Researcher: An arginine on one of the target's helices meets a leucine, a glutamate and an aspartate of our 74-residue minibinder. The target is a putative restriction endonuclease domain-containing protein from Bacteroidota.

Its sequence is: MEKGERKNKKVTEPDVEYGHYSYADYLTWQMEEMVELIKGKVFKKAAAAPSRIHQKISYELAYLLTDNLKNHHCEVYSAPFDVRLPQQSKADKDIFTVVQPDLCVICDREKLDNRGCIGAPDLVVEILSPGNNRLELQHKYELYQESGIKEYWIIHPDEQTLLVYTLVKGKYVPSQLMTSGMVFRSSAVEGVELDLEDFFAKIK

The starting binder is: MKLNFDFEGFTPLEELIAQEILAVLIRRYGGKVENVDDFVRDFMADHEDDFESEEEYERVKNKLIRFFREELEQ

Predicted structure:
């Protein structure tokens, strides 16, 4: 008997209902698609490559954040980059949530190791794409809120808008919907500022 | 153009969808449409599969139609 053969991974979509995988299981998988593990359940990332605009937003934002934070001890990472969100134990077999946000900012370097981040980033960014499932976005909203991620940014590429959820007393509070002509200043990560007119002008 | 809405009584899913509808309204239609109900209905028509059931889809669709009618007509 050969447990964990790659052949079985091609039929694991029924395993979405299985719901009991850990990060230890995740590490054994050899799949071409990126997957996320949320409370033991497997979610496949969209099969299509990110659009040119999605990539452009990701690179421009990563540059801006890195430049904003050059004199701080925060680090900026873009997907693929594993963020493990343990509830209790940090042992691989006891971690049931692994996500790859489009971008994240981590100001506590003790959360960084060779495999990525373990614990809540200070800031997470999701850049919407046509393949996004709204239920997955709700799951991430709830997950990020309960994990203590201080700010959650949602960028809508087609409409060129930014929505920011800020964690206040354990609950996310939305910003107004922001677009060109507005300037956003992060309350969670000092030094982070986004002039939306300048930013979206670069995304063409 | 109103950009700050009160989503009291919305679940996170309902709020996320409402914000997406608002983004389209503002960016593509300049914050105004001839028929708010039709606009929301048209947005929701391609998204039934995003809900666990047809019943939940219809409930959320009707809730959003009423919400935007009340917010945009006053």
């Amino acid at each position: 008997m050969e447990k964990g053969e790659r052949k079985n991974k091609k039929v694991t979509e029924p395993d979405v209902e299985y719901g009991h995988y850990s990060y230890a299981d995740y590490l054994t998988w050899q799949m071409e698609e990126m997957v996320e593990l949320i409370k033991g359940k497997v979610f496949k990332k969209a099969a299509a490559a990110p659009s040119r605009i999605h990539q452009k937003i990701s690179y421009e934002l990563a540059y801006l954040l890195t430049d904003n934070l050059k004199n701080h001890h925060c680090e900026v990472y873009s997907a693929p980059f594993d963020v493990r969100l343990p509830q209790q134990s940090k042992a691989d077999k006891d971690i049931f949530t692994v996500v790859q946000p489009d971008l994240c900012v981590i100001c506590d370097r003790e959360k960084l190791d060779n495999r990525g981040c373990i614990g809540a980033p200070d800031l997470v960014v999701e850049i919407l794409s046509p393949g996004n499932n709204r239920l997955e976005l709700q799951h991430k909203y709830e997950l990020y809120q309960e994990s203590g991620i201080k700010e959650y940014w949602i960028i809508h590429p087609d409409e060129q808008t930014l929505l920011v959820y800020t964690l206040v007393k354990g609950k996310y509070v939305p910003s107004q919907l922001m677009t060109s002509g507005m300037v956003f200043r992060s309350s969670a990560v000092e030094g982070v500022e986004l002039d939306l007119e300048d930013f979206f002008a670069k995304i063409k | 153009m109103k950009l700050n809405f009160d989503f009291e009584g919305f679940t996170p899913l309902e709020e996320l969808i409402a914000q997406e509808i608002l983004a389209v309204l503002i960016r593509r239609y300049g914050g105004k449409v001839e028929n708010v109900d039709d606009f929301v209905r048209d947005f929701m028509a391609d998204h039934e599969d995003d809900f666990e059931s047809e019943e939940e889809y219809e409930r959320v669709k009707n809730k959003l139609i009423r919400f935007f009618r009340e917010e945009l007509e006053q």

Modeller: That arginine is R134. The binder's first helix runs past it, from target Y141 to target E159, and its second helix also reaches it. All structures and changes in binding here are computed, not measured. Residues we number above 100 are the target's, and the rest are the binder's.

Researcher: How does E20S affect the thermodynamic favourability of binding?

Modeller: It is predicted to go down. E20 forms a salt bridge with R134 and rests against H156, whereas serine only grazes H156. L16 also loses contact with Q138. Giving up the charge pair with nothing in its place probably explains the loss, and the starting design stays.

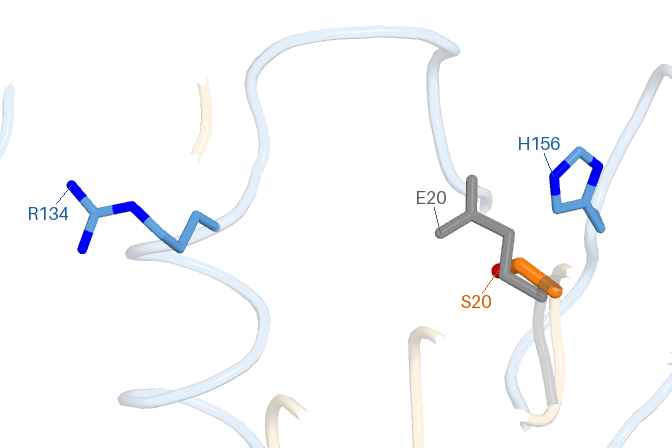
E20S beside target R134 and H156, with the old side chain gray, the new one orange and target residues blue. Throughout, dashed lines are the polar contacts of just the one model drawn; the text goes by what most predictions agree on, which may be fewer bonds.

Researcher: Gain, loss or no change from L13V/R27K?

Modeller: A predicted loss, so neither is kept. Valine still touches Q138 but lacks L13's backbone hydrogen bond to it and the contact with R134. Lysine stays against E159 without R27's hydrogen bonds to Q160, T179 and the E159 backbone, plausibly because it cannot match arginine's broad spread of donors. E15 also leaves Y165. Either substitution could be responsible.

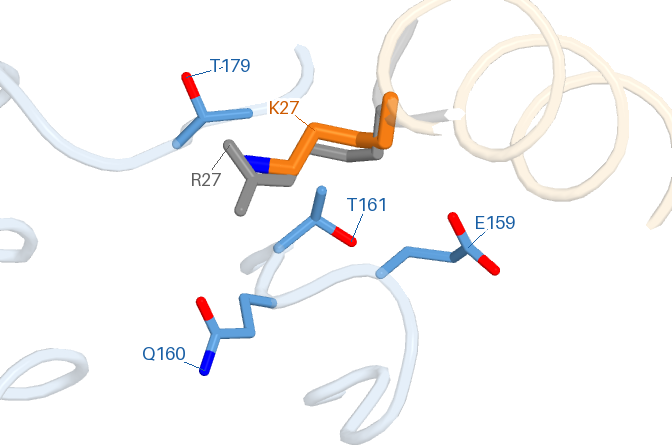
R27K with target E159, Q160, T161 and T179.

Researcher: Does the P12I variant improve binding to the target?

Modeller: Yes, a predicted improvement. Near the start of the first helix, proline touches Y141, while isoleucine reaches both Y141 and Q138. The larger hydrophobic side chain seems to cover this target helix better, despite some lost packing by E15 and L16. This becomes the best design so far.

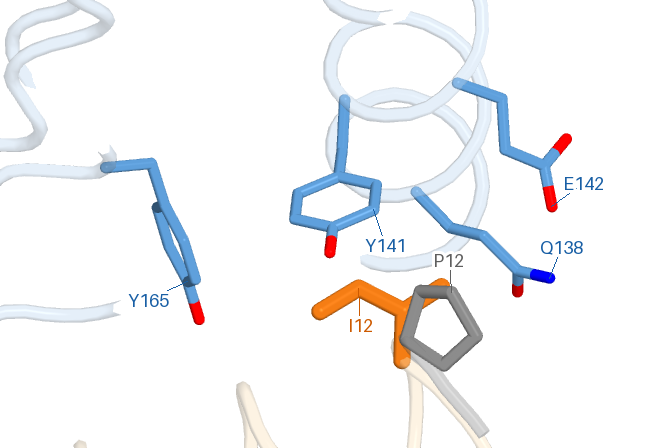
P12I with target Q138, Y141, E142 and Y165.

Researcher: What does adding K2S/Q19Y/E58Q do to the favourability of binding?

Modeller: It goes up in the prediction, and all three are carried forward. Q19, on the first helix, touches L163; tyrosine extends across L163, P174 and L177, a nonpolar patch suited to an aromatic ring. Position 2, in a loop, and position 58, on the third helix, make no lasting target contact before or after. Q19Y is the likeliest contributor, though this step does not isolate it.

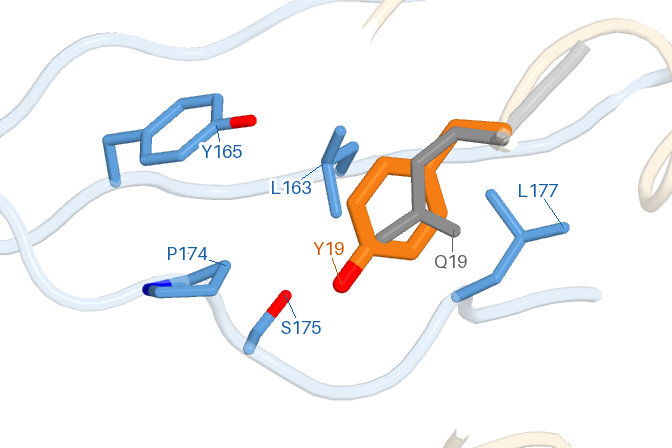
Q19Y with target L163, P174 and L177.

Researcher: Is L13I/E20R/R27Y a gain, a loss or neither?

Modeller: A large predicted loss, and the set is dropped. Reversing the charge at position 20 trades the salt bridge with R134 for one with E159. Y27 lies against D158 and E159 without arginine's hydrogen bonds, while position 13 keeps R134 and exchanges L135 for Q138. The disrupted polar contacts are a plausible cause, but the effects cannot be separated.

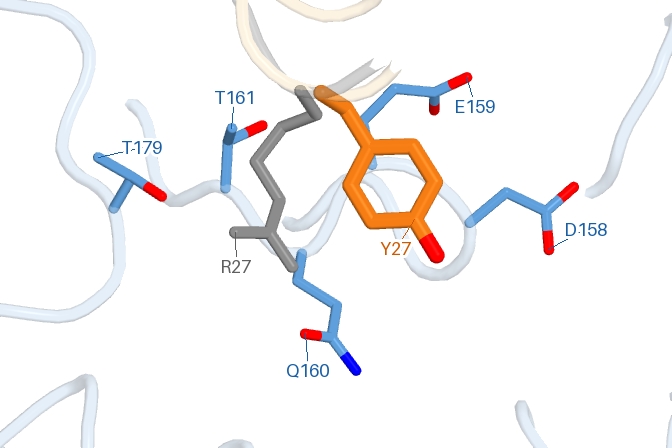
R27Y with target D158, E159 and Q160.

Researcher: Is A23Y/R28Y/D49T an improvement?

Modeller: No, a severe predicted regression, so it is discarded. Beforehand, A23 sits against E159 and T161, R28 forms a salt bridge with E159, and D49, on the second helix, has no persistent target contact. The variant cannot be placed reliably on the target, so crowding at position 23 and the missing charge at 28 are only possible explanations.

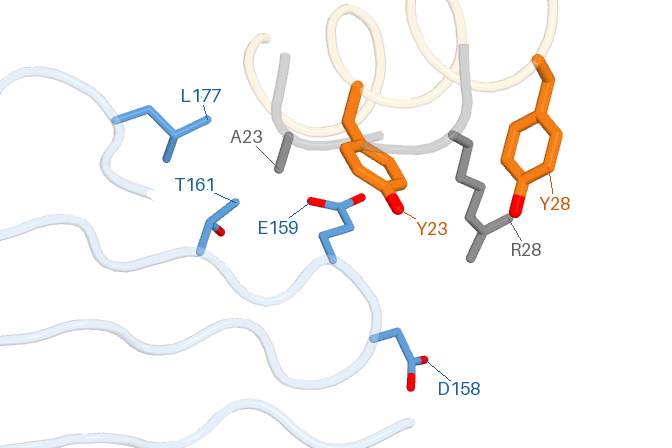
A23Y and R28Y with target D158, E159, T161 and L177.

Researcher: How does the favourability of binding respond to E8S/E20S?

Modeller: It is predicted to be about the same, so the best design so far stands. Loop position 8 has no stable target contact either way. S20 again gives up the salt bridge, but here it hydrogen-bonds to R134 and H156, which may compensate. Both the background and the accompanying substitution differ from the earlier E20S step, so why serine fares differently is uncertain.

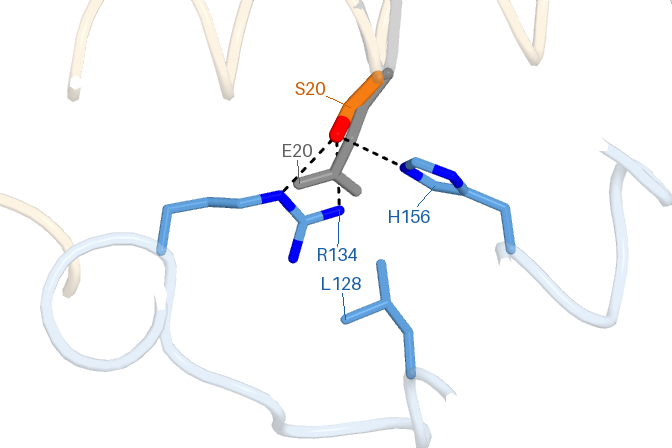
E20S with target L128, R134 and H156.

Researcher: Gain, loss or no change with Y19V/D50Y?

Modeller: A large modelled loss, and neither is retained. Valine keeps L163 but falls short of P174 and L177, and A23 loses T161. On the second helix, Y50 touches R134 as aspartate does and adds a hydrogen bond, but carries no negative charge. Uncovering the nonpolar patch is a reasonable explanation, although D50Y may share the blame.

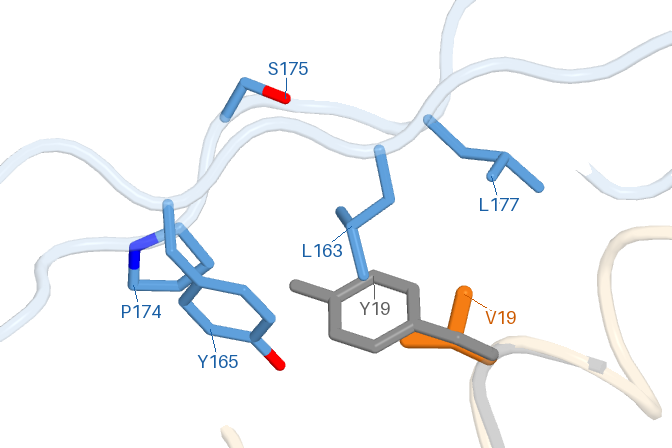
Y19V with target L163, P174 and L177.

Researcher: Does I12N make a better binder?

Modeller: No, predicted binding is far worse. Asparagine keeps the contact with Y141 but loses Q138, which L13 now touches. A small polar amide is probably a poor replacement for a hydrocarbon side chain against the tyrosine ring. I12 stays.

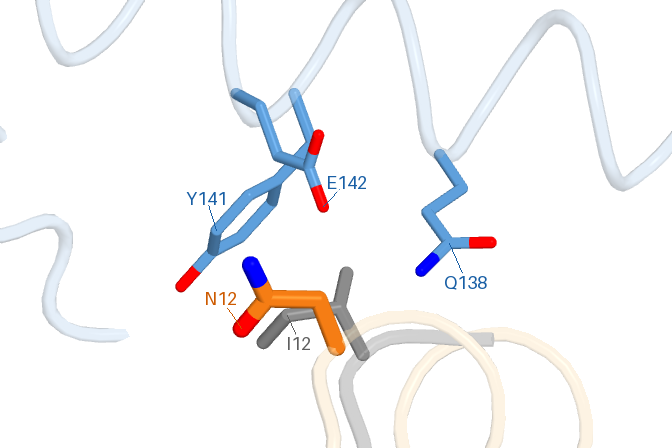
I12N with target Q138, Y141 and E142.

Researcher: How is the favourability of binding affected by A18G/H47F?

Modeller: It is computed to rise, making this the best design so far. Neither alanine nor glycine at position 18, in the first helix, holds a target contact. On the second helix, phenylalanine lies against R134 as histidine does, and elsewhere I12 gains Y165. A phenyl ring may suit arginine's flat, charged group better, but the contacts do not settle which substitution helps.

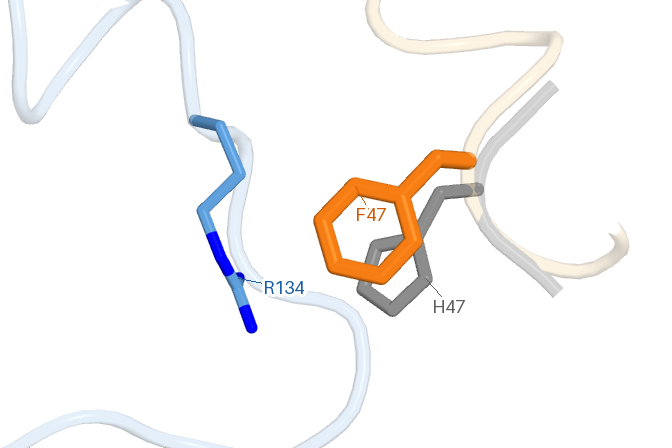
H47F with target R134.

Researcher: Does A23K bring a gain, a loss or no change?

Modeller: A large predicted loss. Lysine makes a salt bridge with E159 and a hydrogen bond to H156, and D50 gains a salt bridge with R134. Yet alanine's contact with T161 goes, as do those of I12 with Y165, E20 with H156 and the packing of R28 against E159. A long side chain here may unseat the helix, outweighing the new bonds. A23 stays.

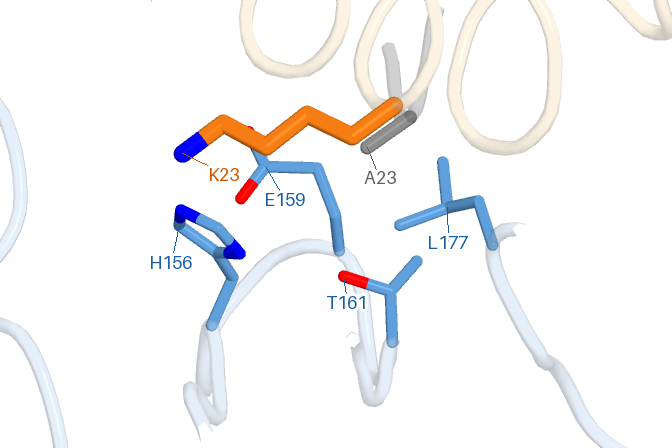
A23K with target H156, E159 and T161.

Researcher: Does V24T represent an improvement?

Modeller: No, a predicted regression, so valine remains. V24 rests against E159 from the first helix, whereas threonine hardly reaches it, and R27 loses its packing against T179. The two side chains are similar in shape, which suggests that the methyl group replaced by a hydroxyl provides useful nonpolar contact, even beside a glutamate.

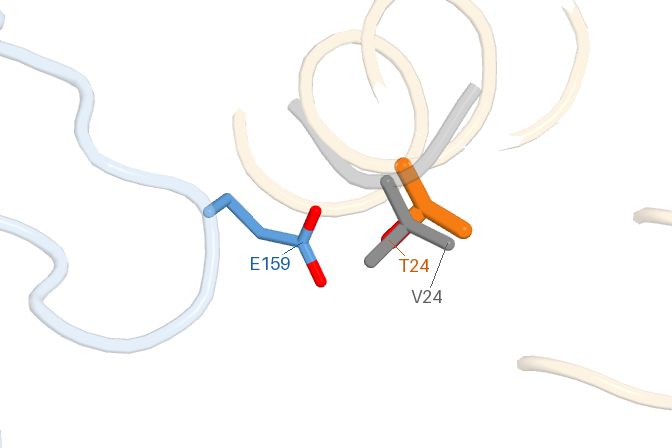
V24T with target E159.

Researcher: What happens to the favourability of binding with I12R?

Modeller: It falls steeply in the prediction. Arginine still touches Q138 and Y141 and adds a hydrogen bond to Y141, but it loses Y165 and brings a positive charge near target K171. Repulsion may contribute, and together with I12N this suggests a preference for a hydrophobic residue. Isoleucine is kept.

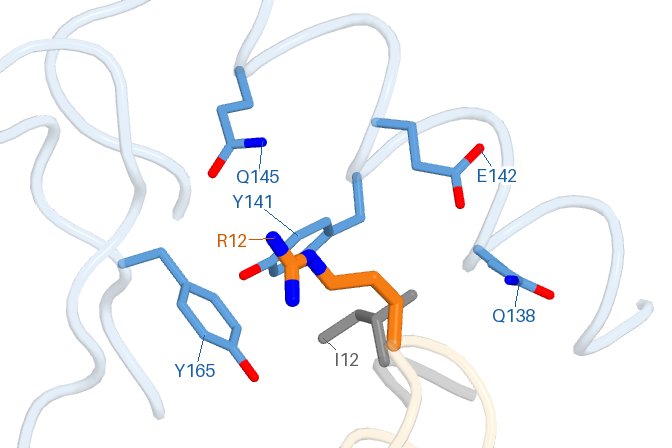
I12R with target Q138, Y141 and Y165.

Researcher: Gain, loss or no change from E15I?

Modeller: A large computed loss, so E15 stays. This first-helix glutamate hydrogen-bonds to Y165, which an isoleucine side chain cannot do. That may be the cause, but the variant's position on the target is too uncertain for its contacts to be read.

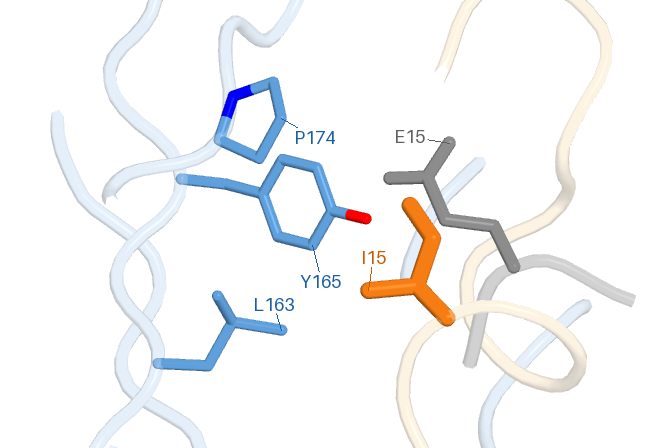
E15I with target L163, Y165 and P174.

Researcher: Is binding improved by A23V?

Modeller: No, it is predicted to be much worse. Valine touches H156, E159 and L177, but loses alanine's contact with T161. Along the helix, I12 leaves Y165, V24 leaves E159, and R27 loses its hydrogen bond to Q160. As with lysine, extra bulk appears to disturb the fit of other residues, so alanine is retained.

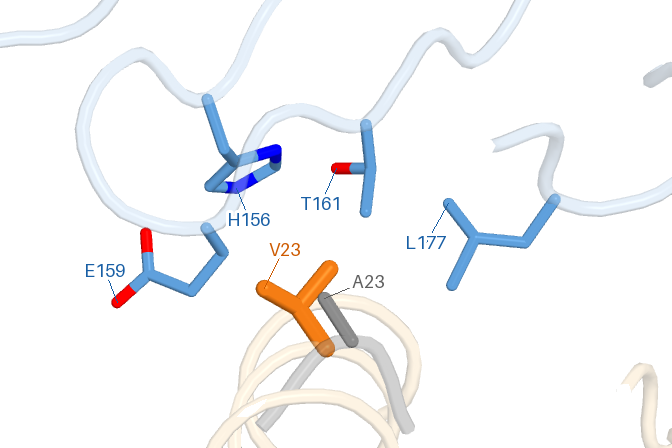
A23V with target H156, E159, T161 and L177.

Researcher: How does E15K/D50E affect the favourability of binding?

Modeller: It is expected to drop sharply, and the pair is rejected. Where D50 simply touches R134, E50 forms a salt bridge with it and a hydrogen bond to its backbone. L13 and L16 also regain Q138. However, K15 loses the hydrogen bond to Y165 and finds no regular partner, I12 and L16 leave Y165, and Y19 leaves P174. The losses around Y165 seem to outweigh the gains, though neither substitution is isolated.

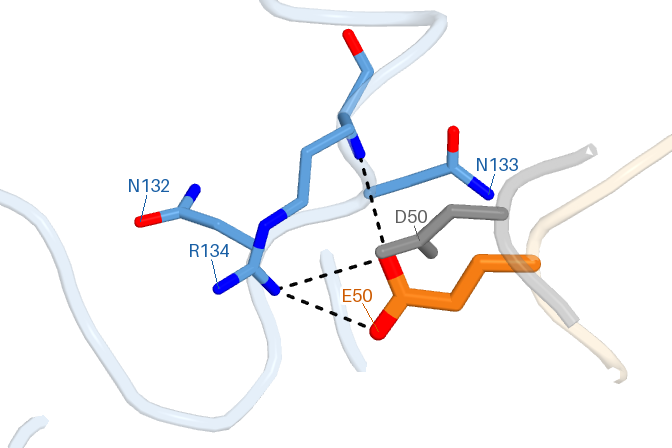
D50E with target N132, N133 and R134.

Researcher: Is L13M/E15L a gain, a loss or no change?

Modeller: A large predicted loss, so neither is adopted. Methionine keeps L13's contact with R134 and adds L135. L15 touches Y165 but cannot hydrogen-bond to it as glutamate does, and I12 exchanges Y165 for E142. The missing bond fits the other results at position 15, although L13M may contribute.

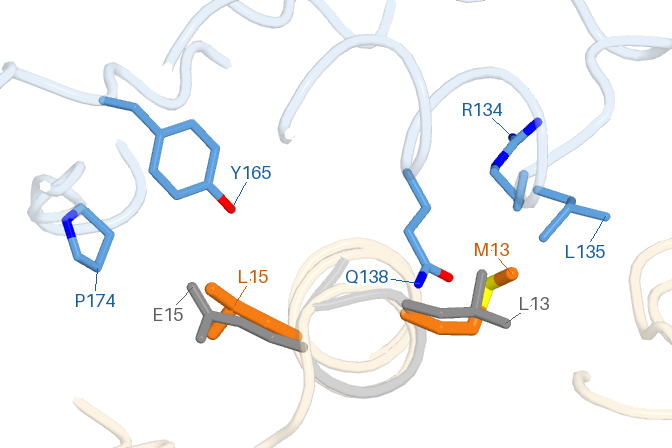
L13M and E15L with target R134, L135 and Y165.

Researcher: Which design is best overall?

Modeller: The one carrying K2S/P12I/A18G/Q19Y/H47F/E58Q. It is predicted to bind far better than the starting design, and its interface is modelled with confidence.

Its sequence is: MSLNFDFEGFTILEELIGYEILAVLIRRYGGKVENVDDFVRDFMADFEDDFESEEEYQRVKNKLIRFFREELEQ

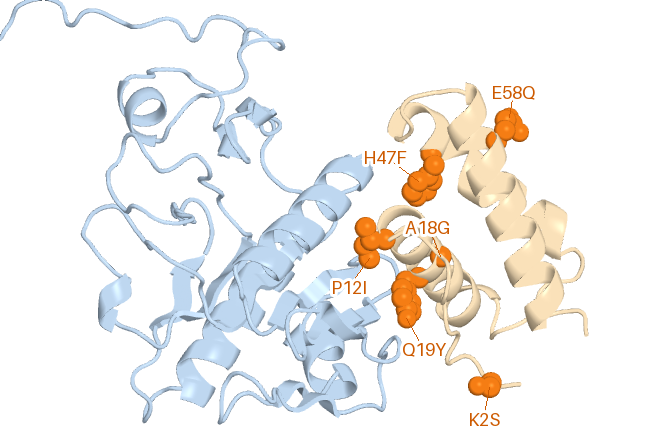
The whole final complex, with the target pale blue, the binder pale orange and side chains that differ from the start as orange spheres.

Researcher: What does this target want from a binder?

Modeller: The predictions favour a helix with hydrophobic side chains set among specific polar contacts. They favour isoleucine at position 12, against Q138, Y141 and Y165, over proline, asparagine or arginine. Tyrosine appears to suit position 19, against L163 and P174, although that evidence comes from combined substitutions. L16 against L137 and Y165, and L22 against L177, extend the nonpolar face, but neither is varied.

Near E159, they favour a small alanine at 23 and a nonpolar valine at 24. The preferred polar contacts are E15 hydrogen-bonding to Y165 and, less certainly, R27 bonding to Q160 and the E159 backbone, with R28 pairing with E159. Around R134, the favoured design places L13, F47, D50 and a salt bridge from E20, though serine at 20 is tolerated in one setting.

The predictions argue against a polar or positive residue at 12, losing the glutamate at 15, adding bulk at 23 or putting a hydroxyl at 24. They also caution against valuing a new salt bridge without checking which contacts disappear along the rest of the helix.